# An antibody Fv against a bacterial ParE-like toxin domain

The surface covered by this antibody Fv lay on a bacterial ParE-like toxin domain-containing protein. It combined a glutamate-bearing helix near the N-terminus with a largely hydrophobic patch formed by strands and the C-terminal helix.

Target sequence: MRHFASPSYWECYERLPENIRNIANKNFKLLKTNPSLPSLHLKKVKRYYSVRIGMKYRALGIGIKEGILWFWIGTHSEYDKIISQIG

Starting binder: VH: EVQLVESGGGLVQPGGSLRLSCVASGFTFSSYSMNWVRQAPGKGLEWLSYIYRSSGNKYYADSVKGRFTISRDNAKNSMYLQMNSLRAEDTAVYYCVRVRTIIINALITIIFESWGQGTLVTVSS VL: DIVMTQSPLSLPVTPGEPASISCRSSQSLVQLGVNKLDWYLQKPGQSPQLLIYLATIRASGVPDRFSGSGSGTDFTLKISRVEAEDVGVYYCMQSLVGFTFGQGTRLEIK

In silico complex, binder last:
Amino acid sequence: MRHFASPSYWECYERLPENIRNIANKNFKLLKTNPSLPSLHLKKVKRYYSVRIGMKYRALGIGIKEGILWFWIGTHSEYDKIISQIG
Amino acid sequence: EVQLVESGGGLVQPGGSLRLSCVASGFTFSSYSMNWVRQAPGKGLEWLSYIYRSSGNKYYADSVKGRFTISRDNAKNSMYLQMNSLRAEDTAVYYCVRVRTIIINALITIIFESWGQGTLVTVSS
Amino acid sequence: DIVMTQSPLSLPVTPGEPASISCRSSQSLVQLGVNKLDWYLQKPGQSPQLLIYLATIRASGVPDRFSGSGSGTDFTLKISRVEAEDVGVYYCMQSLVGFTFGQGTRLEIK
């Protein structure tokens, strides 16, 4: 399973606190090498994928032909709001 | 008034190198992500590279990955494109583009809002 | 990669008549209800300028005669009454997976 990050993901990333950006970098590396690692909490929610970024942040991806395209990263509360809208 | 002025274009031989510059004015340069887009003579638009505001992150099209390097100097309100190992198919007008980001439903949307006038690069023997 | 296909590639139009340009993507451009599709116009001798973003929203200063519609993989740009100043090449662009432009549609007055 290959993992990619879109420009919109990186624009979200630019808005994060520095410590959260560092965790996101580590988790993205782990996602590529050991995606089943329990601390990542890689899940499929409908047609979307999510991972945990520390305690209070999440990232969202969508399945594409080549793997998973990560398009968003943000707070747990923003994530919950987004996920409640997915039909 | 937003202004983006490209320079550094010219004639270069295949295998050569060229450095393009884009000088920005009329806005807080360090607050905006920037792009390079090119257009071969008589052809369509091709996105090349994206540089983020402050993180040092960069993003490249496959066609130029490994040969072109985008950079910025926020103190000089400038963005650059270092082009190495140039090929005839790199002949194009190169545009500097300012990105605007819009938040809709907690998602960031990216649009190519402001474009410079372009600088011509000709790669020919 | 996402392939963007425009039709027609050449569009001669009589002034005052409507014009319609199609853009089709190889994959859905919808992300959580938002269509990552924009339209640009490049007038003769000029750099591109934004016309429509997110499939339907006109950029600042763009006349009401321009409208965008569509969703998913099929998008349309319409000009209700073509004027001489509308001559140029129209490009759609996807922003879901990197950035990819269509081939362009050249609108000409006949």

Structures and outcomes alike were computed, with nothing measured in a lab. Numbering is sequential along each chain rather than by an antibody scheme. Binder residues are marked VH or VL, and unmarked residues are the target's.

At the start, VH loops surrounded Glu11 and Glu14 with polar groups, while CDR-H3 and VL shared the hydrophobic patch. Each design was built on, and compared with, the best so far: the current lead.

## The N-terminal helix and its surroundings

The first design put valine in place of VH Ile103, and predicted binding moved in neither direction. Isoleucine had rested against Arg15, whereas the shorter valine made no lasting contact, suggesting that this packing contributed little. The starting binder remained the current lead.

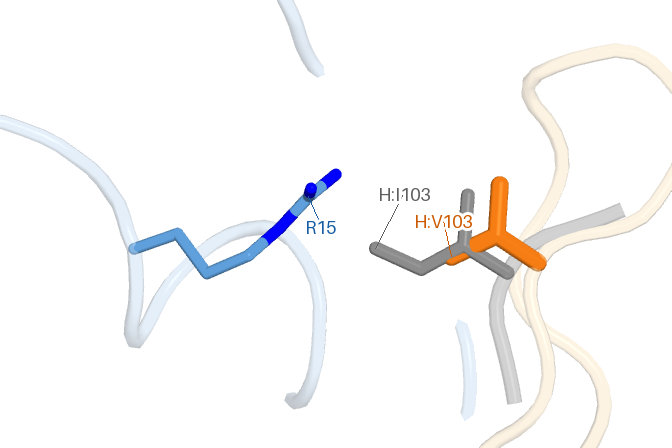
Valine (orange) in place of VH Ile103 (gray), with target Arg15 (blue). Each close-up shows one of several predicted models, with close polar atoms joined by dashes; the text goes by what most predictions agree on, which may be fewer bonds.

Once asparagine stood in place of VH Ser33 and tyrosine in place of VH Ser55, the Fv became a weaker predicted binder. Asparagine kept the hydrogen bond to Glu11, but tyrosine traded hydrogen bonds to Glu14 for packing against Tyr13, Glu14 and Arg21. VH Tyr50 and VH Ser54 also lost hydrogen bonding to the glutamates. A new salt bridge from VH Arg53 to Glu14 apparently could not compensate, and both replacements were dropped.

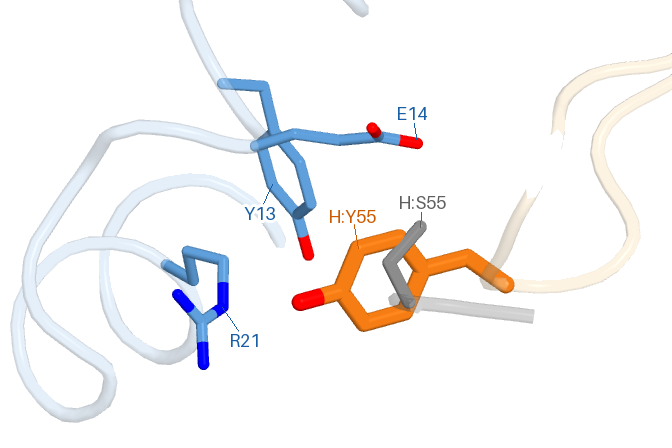
Tyrosine in place of VH Ser55, with target Tyr13, Glu14 and Arg21.

Compared with the current lead, the design carrying histidine in place of VL Lys36 showed essentially no change in predicted affinity. Neither side chain engaged the target steadily, and nearby CDR-H3 contacts with Ser8 and Trp72 shifted without evident net effect. Lysine stayed.

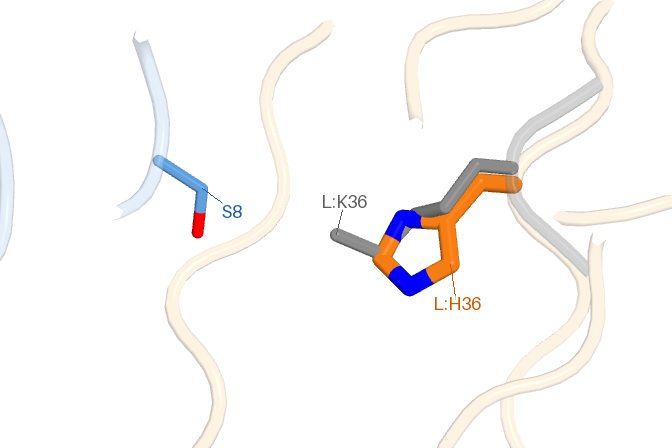
Histidine in place of VL Lys36, with target Ser8.

With histidine in place of VH Ser33 and serine in place of VH Arg53, the Fv was predicted to bind far less tightly. Histidine still hydrogen-bonded to Glu11, but serine offered neither arginine's salt bridge to Glu11 nor its packing on Glu14, and neighbouring contacts fell away. Removing a positive charge beside these glutamates was a plausible cause, though histidine's bulk may have contributed. Neither was kept.

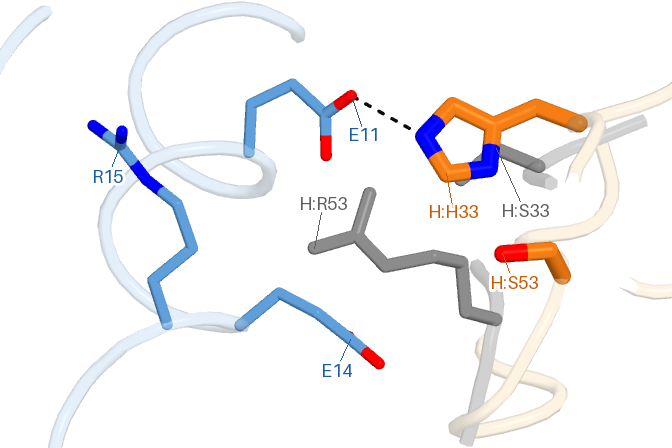
Serine in place of VH Arg53 and histidine in place of VH Ser33, with target Glu11, Glu14 and Arg15.

For phenylalanine in place of both VH Leu107 and VH Ile108, the direction of predicted binding was downward. Leucine had packed against Trp72 and Ile82, whereas VH Phe107 only grazed Trp72. VH Phe108 preserved packing on Glu11, Cys12 and Arg15 and added a backbone hydrogen bond to Ser8. A poorly fitting ring at VH position 107 was thus the likelier, though unproven, cause. The pair was discarded.

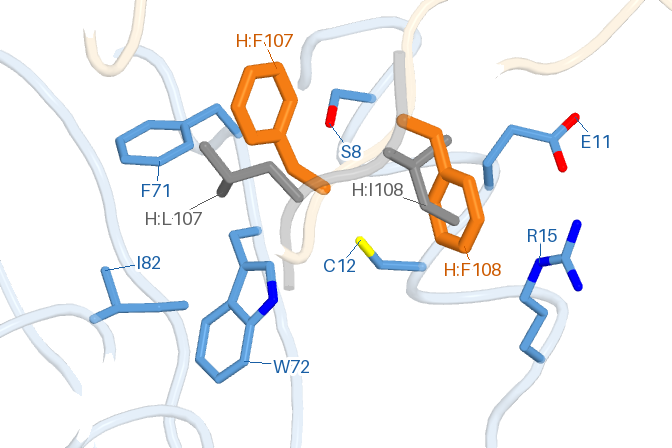
Phenylalanines in place of VH Leu107 and VH Ile108, with target residues including Glu11, Arg15, Trp72 and Ile82.

Once arginine was introduced in place of VH Tyr52 and glycine in place of VH Ala106, modelled binding became weaker. Arginine formed a salt bridge with Glu14 but gave up tyrosine's packing on Glu11, while VH Ser54 and VH Ser55 lost hydrogen bonds to Glu14. Glycine kept the backbone hydrogen bond to Trp72 but lost contact with Ile82. Complementary charge evidently guaranteed no gain, and the current lead stood.

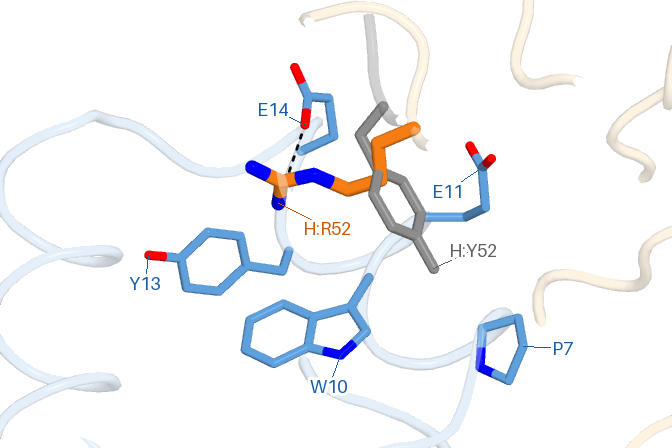
Arginine in place of VH Tyr52, with target residues including Trp10, Glu11 and Glu14.

Against the current lead, the design with tryptophan in place of VH Tyr50 showed about the same predicted affinity. Tyrosine's hydrogen bond to Glu11 disappeared, as did some neighbouring bonds to Glu14, while the larger ring settled against Pro7 and Trp10. VL also gained contact with Ile62 and Ile64, so added packing may have offset the polar losses. Tyrosine was retained.

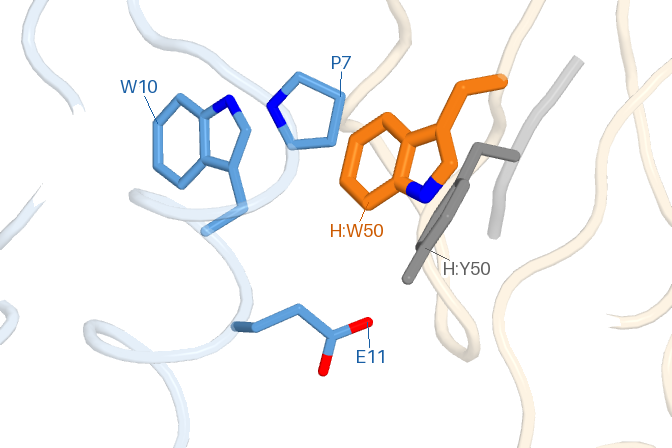
Tryptophan in place of VH Tyr50, with target Pro7, Trp10 and Glu11.

## The strands facing CDR-L3

Following the introduction of phenylalanine in place of VL Leu96, the Fv was predicted to bind more tightly. Leucine had only brushed Ser6 and Leu69, but the ring lay against Ile62, Ile64 and Leu69, probably burying hydrophobic surface that leucine left exposed. Elsewhere, VH Tyr52 gained a hydrogen bond to the Pro7 backbone and VH Leu107 lost its packing on Trp72. This design became the current lead.

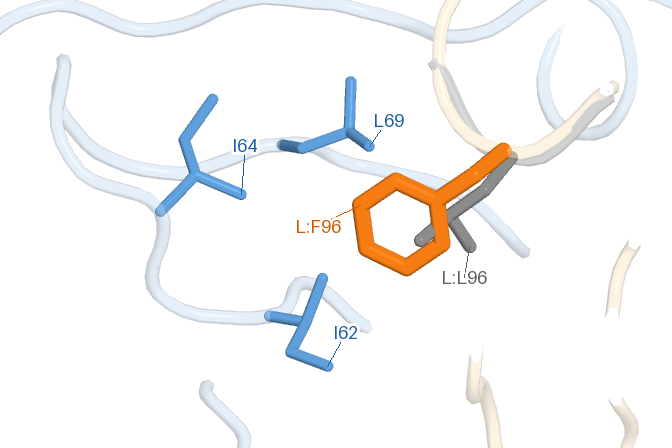
Phenylalanine in place of VL Leu96, with target Ile62, Ile64 and Leu69.

## The helix face from Pro7 to Arg15

For valine in place of VH Ile110, predicted binding moved downward. Isoleucine had spanned Pro7 and Glu11, while valine reached only Glu11. The extra carbon seemed to matter for covering the nonpolar proline ring, and isoleucine stayed.

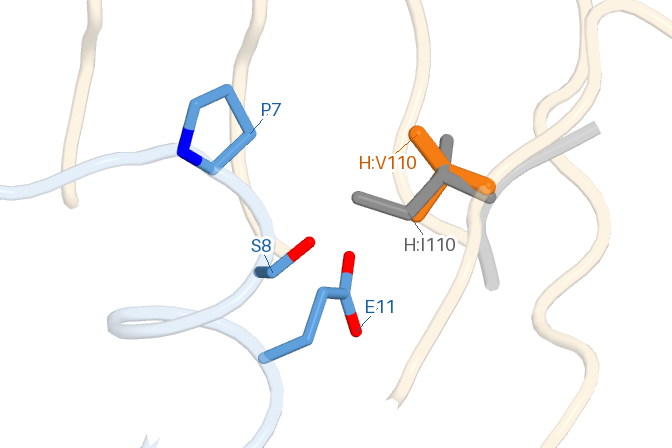
Valine in place of VH Ile110, with target Pro7, Ser8 and Glu11.

Once threonine stood in place of VH Ile103 and valine in place of VH Ile108, predicted binding became neither appreciably tighter nor weaker. Threonine's hydroxyl turned a glancing contact with Arg15 into a hydrogen bond. Valine kept the contacts with Ser8 and Cys12 but lost those with Glu11 and Arg15. The effects may have cancelled or both been small, and neither replacement was carried forward.

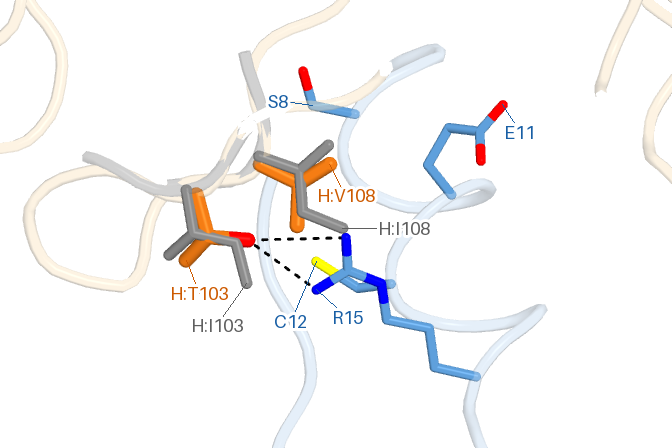
Valine in place of VH Ile108 and threonine in place of VH Ile103, with target Ser8, Glu11, Cys12 and Arg15.

Relative to the current lead, the design carrying threonine in place of VH Asn57 showed no clear change in computed affinity. Both small polar side chains leaned on Trp10 and appeared interchangeable there. Asparagine remained.

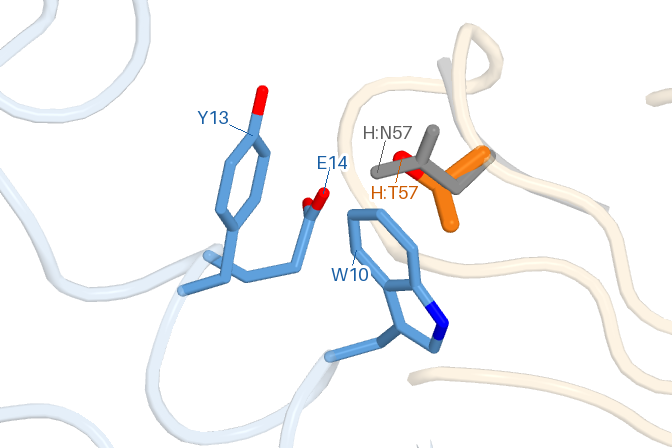
Threonine in place of VH Asn57, with target Trp10, Tyr13 and Glu14.

## The C-terminal helix and adjoining strands

With arginine in place of VH Asn105 and isoleucine in place of VL Leu32, the Fv was expected to bind more tightly. The long arginine reached Gln85, where asparagine had made no stable contact. Isoleucine reproduced leucine's backbone hydrogen bond to Tyr48 and its packing on Tyr48, Phe71, Ile82 and Ile86. VH Leu107 also regained packing on Trp72 and Ile82, and VH Ser54 a hydrogen bond to Glu14. Either replacement could have been responsible, and both entered the current lead.

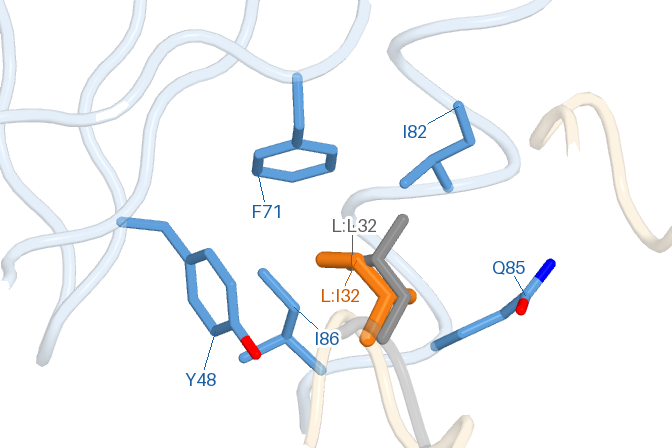
Isoleucine in place of VL Leu32, with target residues including Tyr48, Phe71, Ile82 and Ile86.

For glycine in place of VH Ala106 together with asparagine in place of VL Val97, the direction of predicted binding was upward. Glycine again kept the backbone bond to Trp72 and lost Ile82, while asparagine lay against Leu69 as valine had. VH Arg105 gained a backbone hydrogen bond to Gln85, perhaps because glycine let the loop adjust. Glycine had also appeared in a poorer design, however, so its own effect remained unknown. Both replacements were carried forward.

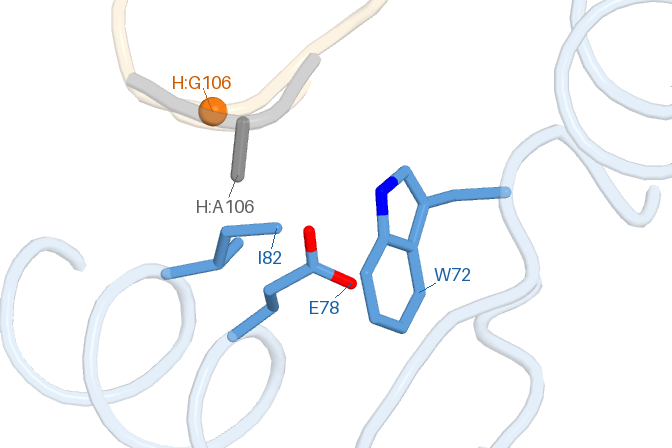
Glycine in place of VH Ala106, with target Trp72, Glu78 and Ile82.

Compared with the current lead, the design with lysine in place of VH Tyr59 and arginine in place of VL Gln31 showed similar predicted affinity. Lysine rested on Trp10 where tyrosine had covered Pro7. Arginine kept the Phe71 contact, reached Ile62 and hydrogen-bonded to Ser8. The added contacts brought no evident net benefit, and neither replacement was adopted.

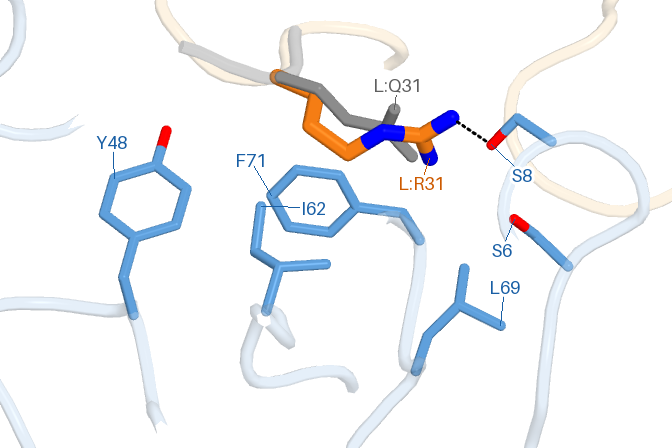
Arginine in place of VL Gln31, with target residues including Ser8, Ile62 and Phe71.

Following the introduction of asparagine in place of VH Arg105 and aspartate in place of VL Gln31, the Fv was predicted to bind less tightly. Asparagine retained the packing and backbone bond at Gln85 but lost arginine's side-chain hydrogen bond. Aspartate still touched Phe71, setting a negative charge against a nonpolar ring. Either could have been costly, and the current lead was unchanged.

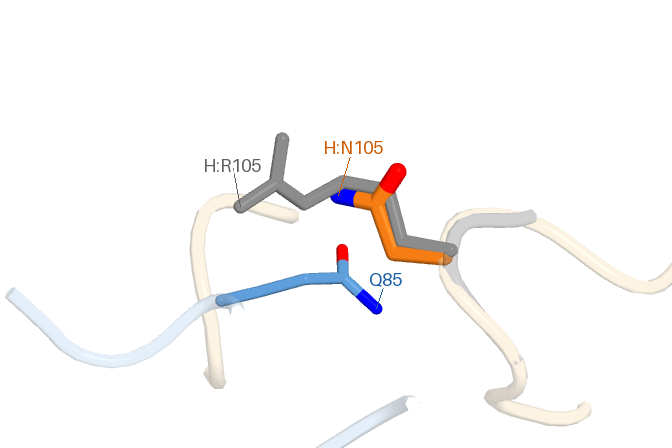
Asparagine in place of VH Arg105, with target Gln85.

## The whole interface

The best design carried VH Arg105, VH Gly106, VL Ile32, VL Phe96 and VL Asn97. Its predicted binding was far better than the starting binder's, and its interface was modelled with confidence.

Final binder: VH: EVQLVESGGGLVQPGGSLRLSCVASGFTFSSYSMNWVRQAPGKGLEWLSYIYRSSGNKYYADSVKGRFTISRDNAKNSMYLQMNSLRAEDTAVYYCVRVRTIIIRGLITIIFESWGQGTLVTVSS VL: DIVMTQSPLSLPVTPGEPASISCRSSQSLVQIGVNKLDWYLQKPGQSPQLLIYLATIRASGVPDRFSGSGSGTDFTLKISRVEAEDVGVYYCMQSFNGFTFGQGTRLEIK

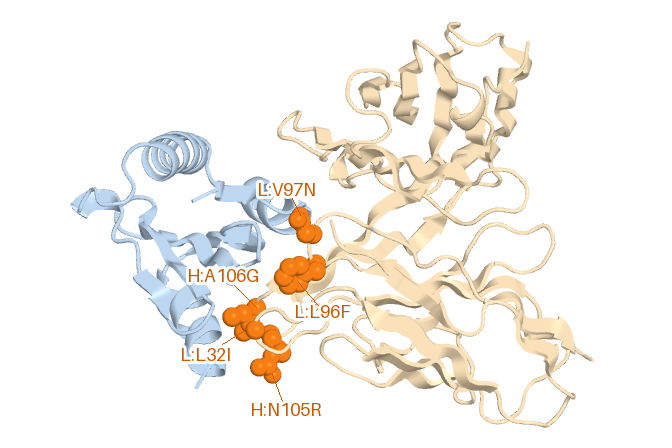
The final complex, with the target pale blue, the binder pale orange and side chains that differ from the start as orange spheres.

On the N-terminal helix, the predictions favored keeping the polar network around Glu11 and Glu14: a positive charge at VH Arg53, small hydrogen-bonding serines at VH positions 33, 54 and 55, and aromatic VH Tyr52. Most of that evidence came from paired replacements, whereas a single one supported isoleucine over valine at VH position 110, beside Pro7.

On the hydrophobic patch, they favored an aromatic ring at VL position 96, the only gain traced to a single replacement. The best design also had branched aliphatic side chains at VL position 32 and VH position 107, and a long hydrogen-bond donor at VH position 105 reaching Gln85. The changes to avoid, by these predictions, were removing the charge beside Glu11, crowding the serines, shortening VH Ile110, placing rings at both VH positions 107 and 108, and combining a shorter VH residue 105 with an acidic VL residue 31.